Researcher: The surface this binder covers is a helix and the neighbouring loop and strand on pantothenate synthetase from Desulfoluna, possibly just one domain of the enzyme.

The target sequence is: MKMLMHVTFPHEPFNTLVKKGTAVILLDEILEEIKPFSVWFTEENGMRAAVLIINVTNASGLPFYSEPFFLNFDADVHFRIVMSPEDLSNAGLEDLGKKWS

The starting design, an 85-residue minibinder, is: SGPTYYVVFFMYEPKPGVEIPEEVEEEFEEKVEELYALKRRLRRAPPEDEEERERLFEESLALAEEIKEEFGDYYNINVDPIIGR

Folding the sequences together gives this model.
């Protein structure tokens, strides 16, 4: 199941890690372990943020992705189910449209 | 400024709708593990050994780009080299 993972980083410890020159190294180590399909870094409500696309088999798989950010960055993590174009094409939208029109 | 750091970000996803033979998948995984071993050595290299860190970074980047070129028909691969202070 493909999910969007939305991470928001408090200023601390992130500021301290940046001043030490270790923030990017730590992020790379986490990304190597959790192996997301993609990652983008951004800013959200004045806070540093990251957006990841991941693949999760079941609900017990979620801590594997979130705990590295909780424990190393004191981060805030949200998950959302997403669909590829192929997933959407398999949803039967034409049949649903006929049923509810 | 802070100490110099070297990172090679490496992200990959199987191409949607592309069948990947088991032998190709095994070869890819072996190459990726080789890359990760170089990246771990880079992260663990003594901070004062700039020559070794630069060497490991260049080797990691070269291998990452080789994997991207060799397996690009089967995987979407992004390689982002970072040098920072």
């Amino acid at each position: 199941m493909k999910m969007l993972m939305h991470v928001t980083f408090p200023h601390e410890p992130f500021n301290t890690l940046v001043k030490k020159g270790t923030a990017v190294i730590l992020l790379d180590e986490i990304l190597e372990e959790i192996k997301p399909f993609s990652v983008w870094f951004t800013e959200e409500n004045g806070m540093r943020a990251a957006v990841l696309i991941i693949n999760v088999t079941n609900a017990s798989g979620l801590p594997f992705y979130s705990e590295p950010f909780f424990l190393n960055f004191d981060a805030d993590v949200h998950f959302r189910i997403v669909m590829s174009p192929e997933d959407l094409s398999n949803a039967g939208l034409e049949d649903l449209g006929k049923k509810w029109s | 400024s802070g100490p110099t750091y070297y990172v090679v970000f490496f992200m990959y996803e199987p191409k949607p709708g592309v069948e990947i033979p088991e032998e190709v998948e095994e070869e890819f995984e072996e190459k990726v593990e080789e890359l990760y071993a170089l990246k771990r050595r880079l992260r663990r290299a003594p901070p004062e050994d700039e020559e070794e860190r630069e060497r490991l970074f260049e080797e990691s980047l070269a291998l990452a780009e080789e994997i991207k070129e060799e397996f690009g028909d089967y995987y979407n691969i992004n390689v982002d080299p970072i040098i920072g202070r």

How do they meet?

Modeller: Every structure and binding effect here is computed, not measured. The binder's first strand lays Tyr5, Val7, Phe9 and Met11 across target residues including Val24, Ile25, Leu31 and Val39, and its Glu13 pairs with target Lys2. Its first helix brings Tyr36, Lys39 and Arg43 to the target's acidic Asp28, Glu29 and Glu32. Each variant is compared with the baseline, the best design so far.

Researcher: With aspartate in place of the binder's Phe9, would it lose grip on the target?

Modeller: Yes, its predicted grip loosens greatly, and no reliable pose emerges. The ring rests on target Val24, Asp28 and Leu31. Aspartate probably fails to cover that largely greasy surface and puts a negative charge beside Asp28.

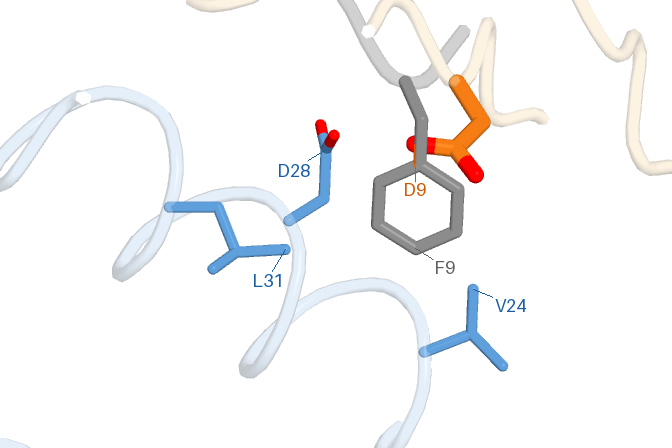
Aspartate in place of Phe9 near target Val24, Asp28 and Leu31, with the old side chain gray, the new one orange and target residues blue. Here and below, any dashes link polar atoms that lie close in one sampled model; only those that persist from model to model count as bonds in the text.

Researcher: How does arginine in place of Tyr36, on the binder's first helix, affect recognition?

Modeller: Predicted recognition suffers. Arginine keeps tyrosine's contact with target Glu32 and adds a salt bridge to target Glu33, while binder Lys39 gains one to Glu32. However, the arginine sits near the target's positive Lys35, and binder Glu13 loses its pairing with target Lys2. Those costs may outweigh the gains.

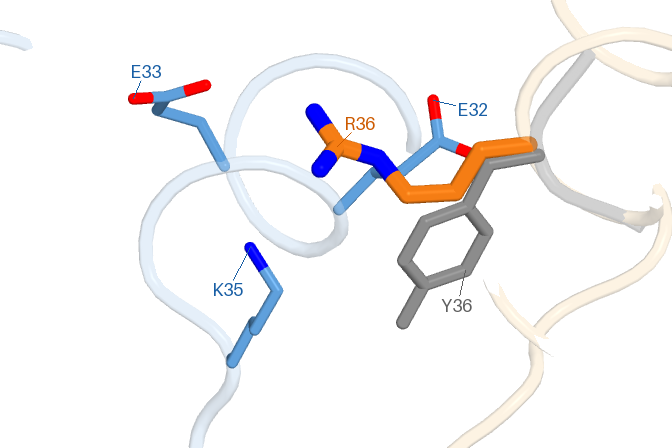
Arginine in place of Tyr36, with target Glu32, Glu33 and Lys35.

Researcher: Does asparagine in place of Gly2, in the binder's opening loop, reduce its hold?

Modeller: No, the modelled hold becomes firmer. Glycine only grazes target Lys19, whereas asparagine hydrogen-bonds to that residue's backbone and leans against target Lys20. A small polar side chain seems to secure this edge of the interface. This variant becomes the baseline.

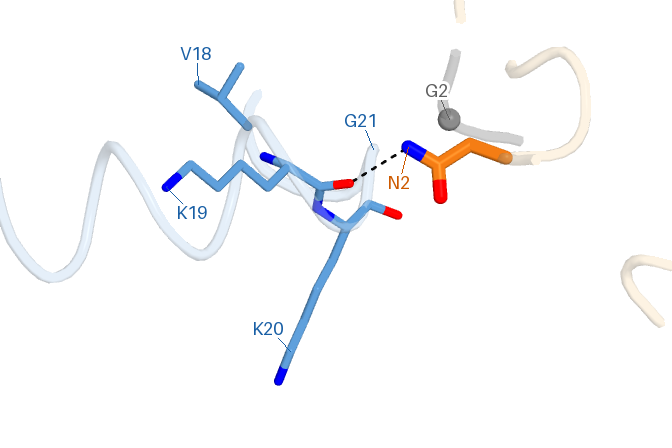
Asparagine in place of Gly2, with target Val18, Lys19, Lys20 and Gly21.

Researcher: Suppose the binder has tyrosine in place of Asn2, lysine in place of Phe9, arginine in place of Tyr36 and phenylalanine in place of Arg43. Is it a poorer binder?

Modeller: Yes, a far poorer one in the prediction, with no dependable placement. The changes remove the side chain bonded to target Lys19, two aromatic contacts, and Arg43's salt bridges to target Asp28 and Glu32. No single change can be assigned the loss.

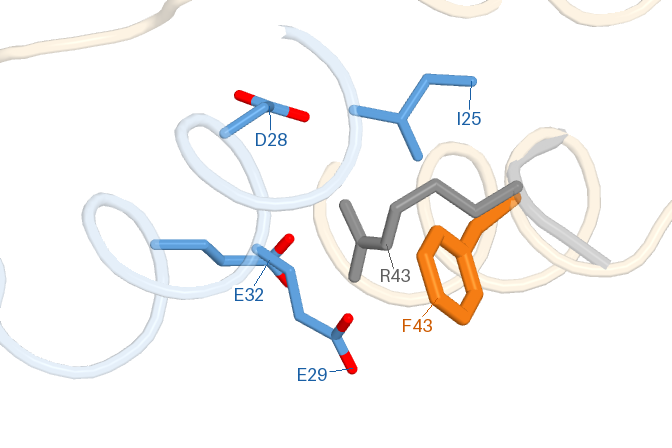
Phenylalanine in place of Arg43, laid onto the earlier design's pose, with target Ile25, Asp28, Glu29 and Glu32.

Researcher: Which direction does binding move with phenylalanine in place of Met11, on the binder's first strand?

Modeller: Upward, by the prediction. In the baseline, methionine touches target Ser38 and Val39. The ring meets target Leu31, Pro36 and Val39, and binder Lys39 gains a salt bridge to target Glu32. A stiffer hydrophobic side chain may sit better there, though methionine reaches the same three residues in the starting design. Phe11 joins Asn2 in the baseline.

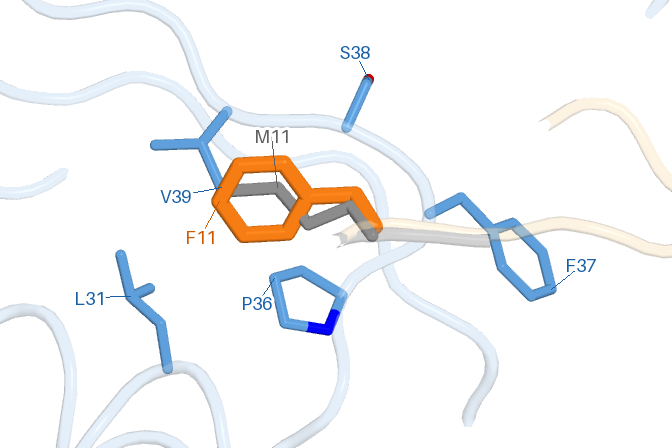
Phenylalanine in place of Met11, with target Leu31 and Pro36 through Val39.

Researcher: Would the binder lose grip with leucine in place of Val7, valine in place of Phe11, methionine in place of Glu13 and asparagine in place of Arg43?

Modeller: Yes, the computed grip loosens sharply, leaving no trustworthy pose. Val7 normally nestles against target Val24, Ile25 and Asp28, so leucine may crowd that spot. Position 11 also shrinks, and Glu13 and Arg43 give up the charges behind their salt bridges. These effects cannot be separated.

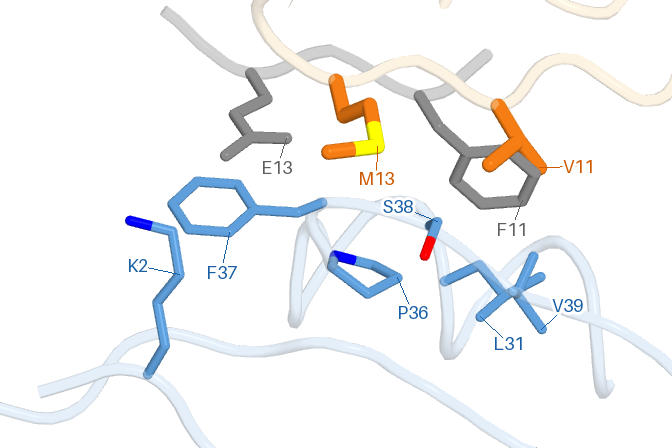
Valine in place of Phe11 and methionine in place of Glu13, with target Lys2, Leu31 and Pro36 through Val39.

Researcher: What does lysine in place of the binder's Arg44 do to recognition?

Modeller: Predicted recognition looks essentially the same. Neither side chain at this first-helix position makes lasting contact with the target, and the charge is preserved. The baseline keeps arginine.

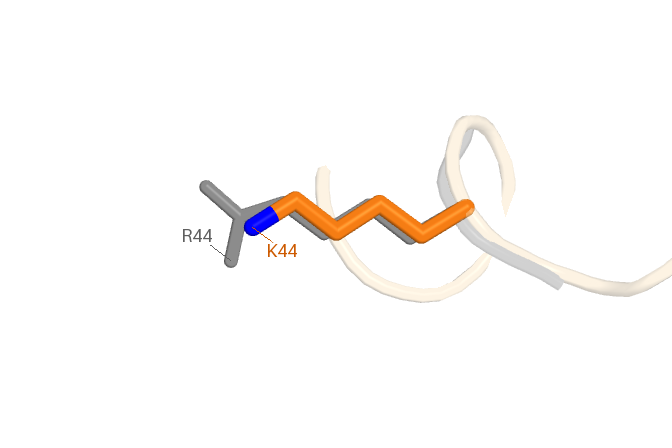
Lysine in place of Arg44, with no target residue close enough to be drawn.

Researcher: Does alanine in place of Pro16, in a binder loop, weaken the hold?

Modeller: No, the expected hold is about the same. Neither residue steadily touches the target, and proline's rigidity seems dispensable here. The baseline is unchanged.

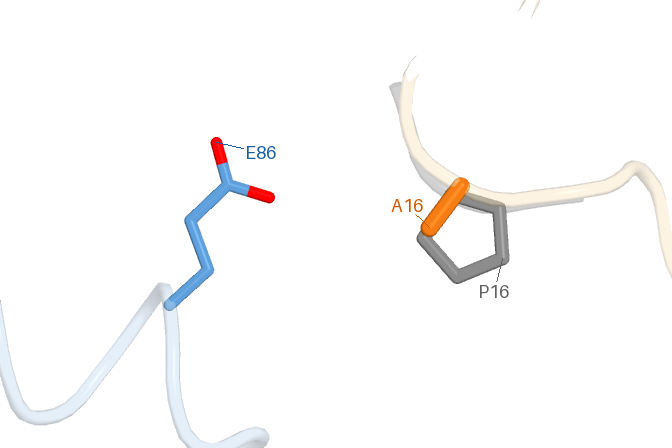
Alanine in place of Pro16, with target Glu86.

Researcher: Suppose leucine is present in place of Arg43. Does that make a poorer binder?

Modeller: Yes, it is predicted to be much poorer, with its position on the target uncertain. From the binder's first helix, arginine lies against target Ile25 and Glu29 and forms salt bridges with Asp28 and Glu32. Leucine could offer packing, but has no charge for those acids.

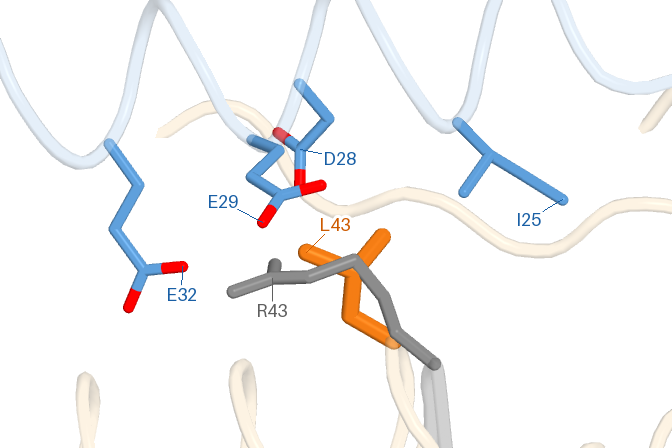
Leucine in place of Arg43, with target Ile25, Asp28, Glu29 and Glu32.

Researcher: Which way does binding move with lysine in place of Phe9, valine in place of Phe11, arginine in place of Glu13 and arginine in place of Lys39?

Modeller: Steeply downward in the prediction, without a convincing pose. The binder loses both rings that touch target Leu31, and position 13 now has the same charge as its former partner, target Lys2. Arginine preserves the charge at binder position 39, but its own effect is hidden among the others.

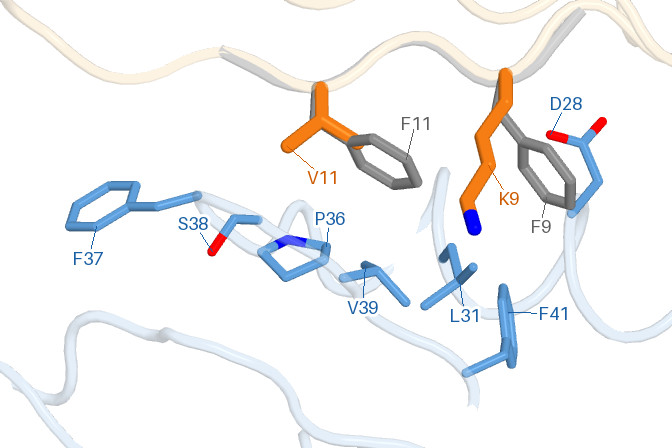
Lysine in place of Phe9 and valine in place of Phe11, laid onto the earlier design's pose, with target Asp28, Leu31, Pro36 through Val39, and Phe41.

Researcher: Would leucine in place of the binder's Lys39 loosen its grip?

Modeller: Yes, the modelled grip loosens drastically, and no pose is reliable. In the baseline this lysine pairs with target Asp28 and Glu32. Leucine likely leaves those acids facing a greasy group that cannot balance their charge.

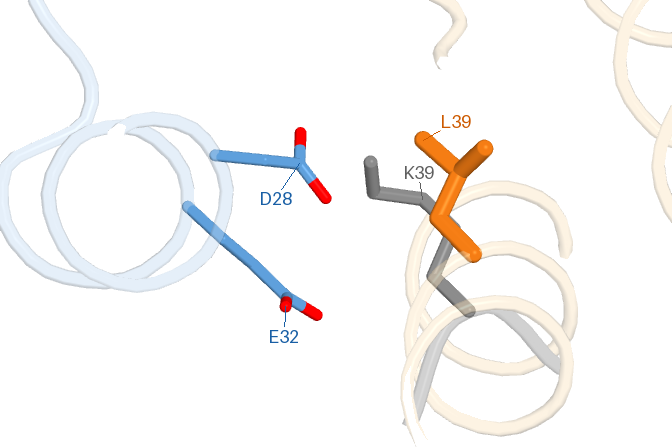
Leucine in place of Lys39, with target Asp28 and Glu32.

Researcher: How is recognition affected by tyrosine in place of the binder's Phe9?

Modeller: Predicted recognition suffers badly. The ring still meets target Asp28 and Leu31 but loses Val24, and binder Lys39 loses its salt bridge to target Glu32. The added hydroxyl may shift the ring because it is hard to bury here. Together with the aspartate result, this suggests the site dislikes polar groups.

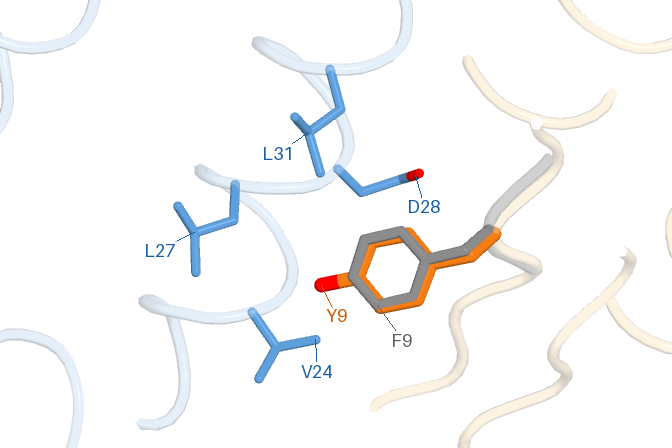
Tyrosine in place of Phe9, with target Val24, Leu27, Asp28 and Leu31.

Researcher: Does methionine in place of the binder's Arg43 reduce the hold?

Modeller: Yes, the computed hold is greatly reduced. Methionine keeps the packing against target Ile25 and Glu29, but the salt bridges to Asp28 and Glu32 are gone. That points to the charged tip as essential, which fits the leucine result too.

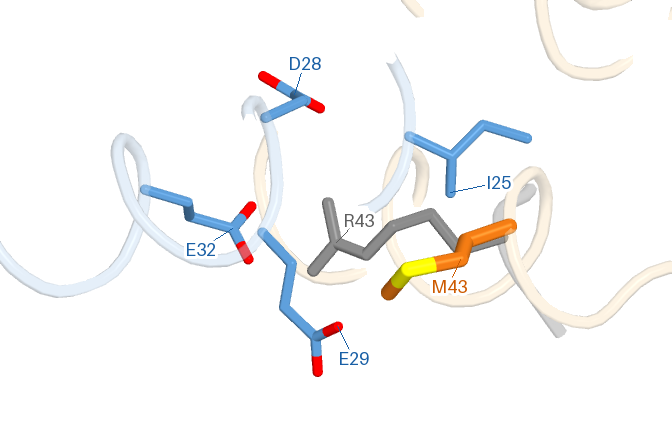
Methionine in place of Arg43, with target Ile25, Asp28, Glu29 and Glu32.

Researcher: Suppose we take tyrosine in place of the binder's Lys39. Is it a poorer binder?

Modeller: Yes, far poorer as modelled, and it finds no credible placement. Tyrosine can donate a hydrogen bond, but cannot replace lysine's salt bridges to target Asp28 and Glu32. As with leucine, the missing positive charge is the likely cause.

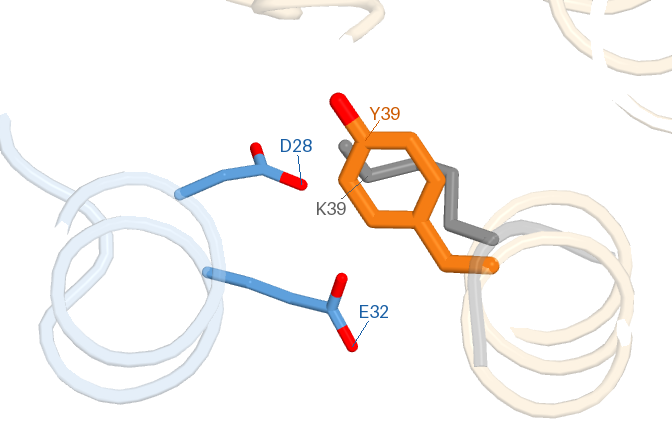
Tyrosine in place of Lys39, laid onto the earlier design's pose, with target Asp28 and Glu32.

Researcher: Where does binding go with leucine in place of Val7, tyrosine in place of Phe11, tryptophan in place of Tyr36 and asparagine in place of Arg40?

Modeller: Predicted binding goes far downward, with no dependable pose. Three contacting side chains grow, one bringing a hydroxyl to the site by target Leu31, Pro36 and Val39. The binder also gives up Arg40, which pairs with target Glu32 in the baseline. Crowding, polarity or lost charge could each contribute.

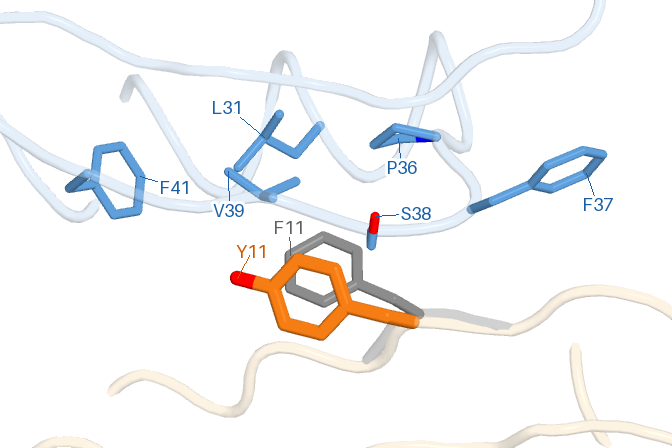
Tyrosine in place of Phe11, laid onto the earlier design's pose, with target Leu31, Pro36 through Val39, and Phe41.

Researcher: Would the binder lose grip with isoleucine in place of Phe11, lysine in place of Arg53, lysine in place of Leu63 and isoleucine in place of Val79?

Modeller: No, its predicted grip tightens. Ile11 keeps the contacts with target Leu31, Pro36 and Val39, and binder Pro14 now rests on target Phe37, although binder Lys39 loses its bridge to target Glu32. Positions 53 and 63 on the binder's second helix, and 79 on its second strand, make no persistent target contact before or after. Isoleucine suits strands, but the contacts don't reveal which change helps. All four are carried forward.

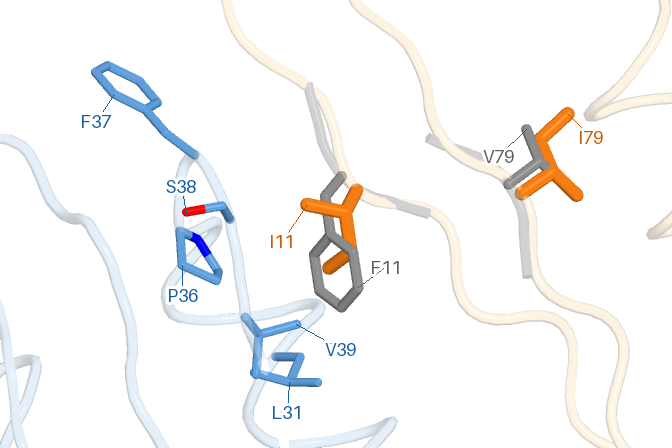
Isoleucine in place of Phe11 and of Val79, with target Leu31 and Pro36 through Val39.

Researcher: Which design comes out best overall?

Modeller: That last variant, which differs from the start by Asn2, Ile11, Lys53, Lys63 and Ile79. It is predicted to bind far better than the starting design, and its modelled interface is confident.

Its sequence is: SNPTYYVVFFIYEPKPGVEIPEEVEEEFEEKVEELYALKRRLRRAPPEDEEEKERLFEESLAKAEEIKEEFGDYYNINIDPIIGR

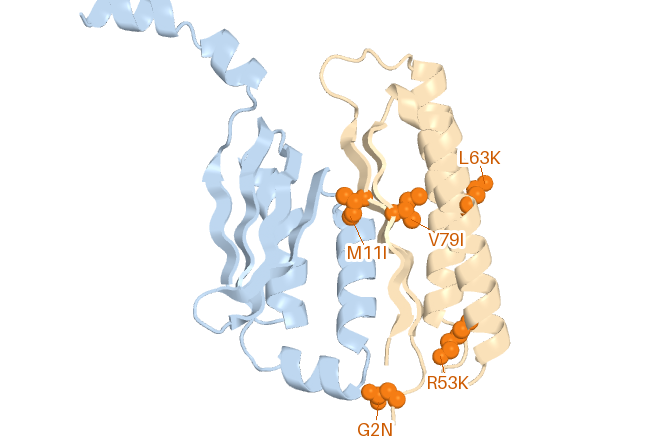
The final complex, with the target pale blue, the binder pale orange and side chains that differ from the start as orange spheres.

Researcher: What does this target want from a binder?

Modeller: The predictions favor a hydrophobic strand face, with binder Phe9 over target Val24 and Leu31, and isoleucine or phenylalanine at position 11 against target Leu31, Pro36 and Val39. Binder Tyr5, Val7 and Glu13 add contacts, though none is changed alone. Beside that strand, they favor positive side chains at binder positions 39 and 43, with Lys39 pairing with target Asp28 and Arg43 with both Asp28 and Glu32. At the edges, they favor binder Asn2 reaching the backbone of target Lys19, and tyrosine over arginine at binder position 36, near target Lys35. Above all, they argue against a charge or even a hydroxyl at binder position 9, and against neutral replacements for the binder's Lys39 or Arg43.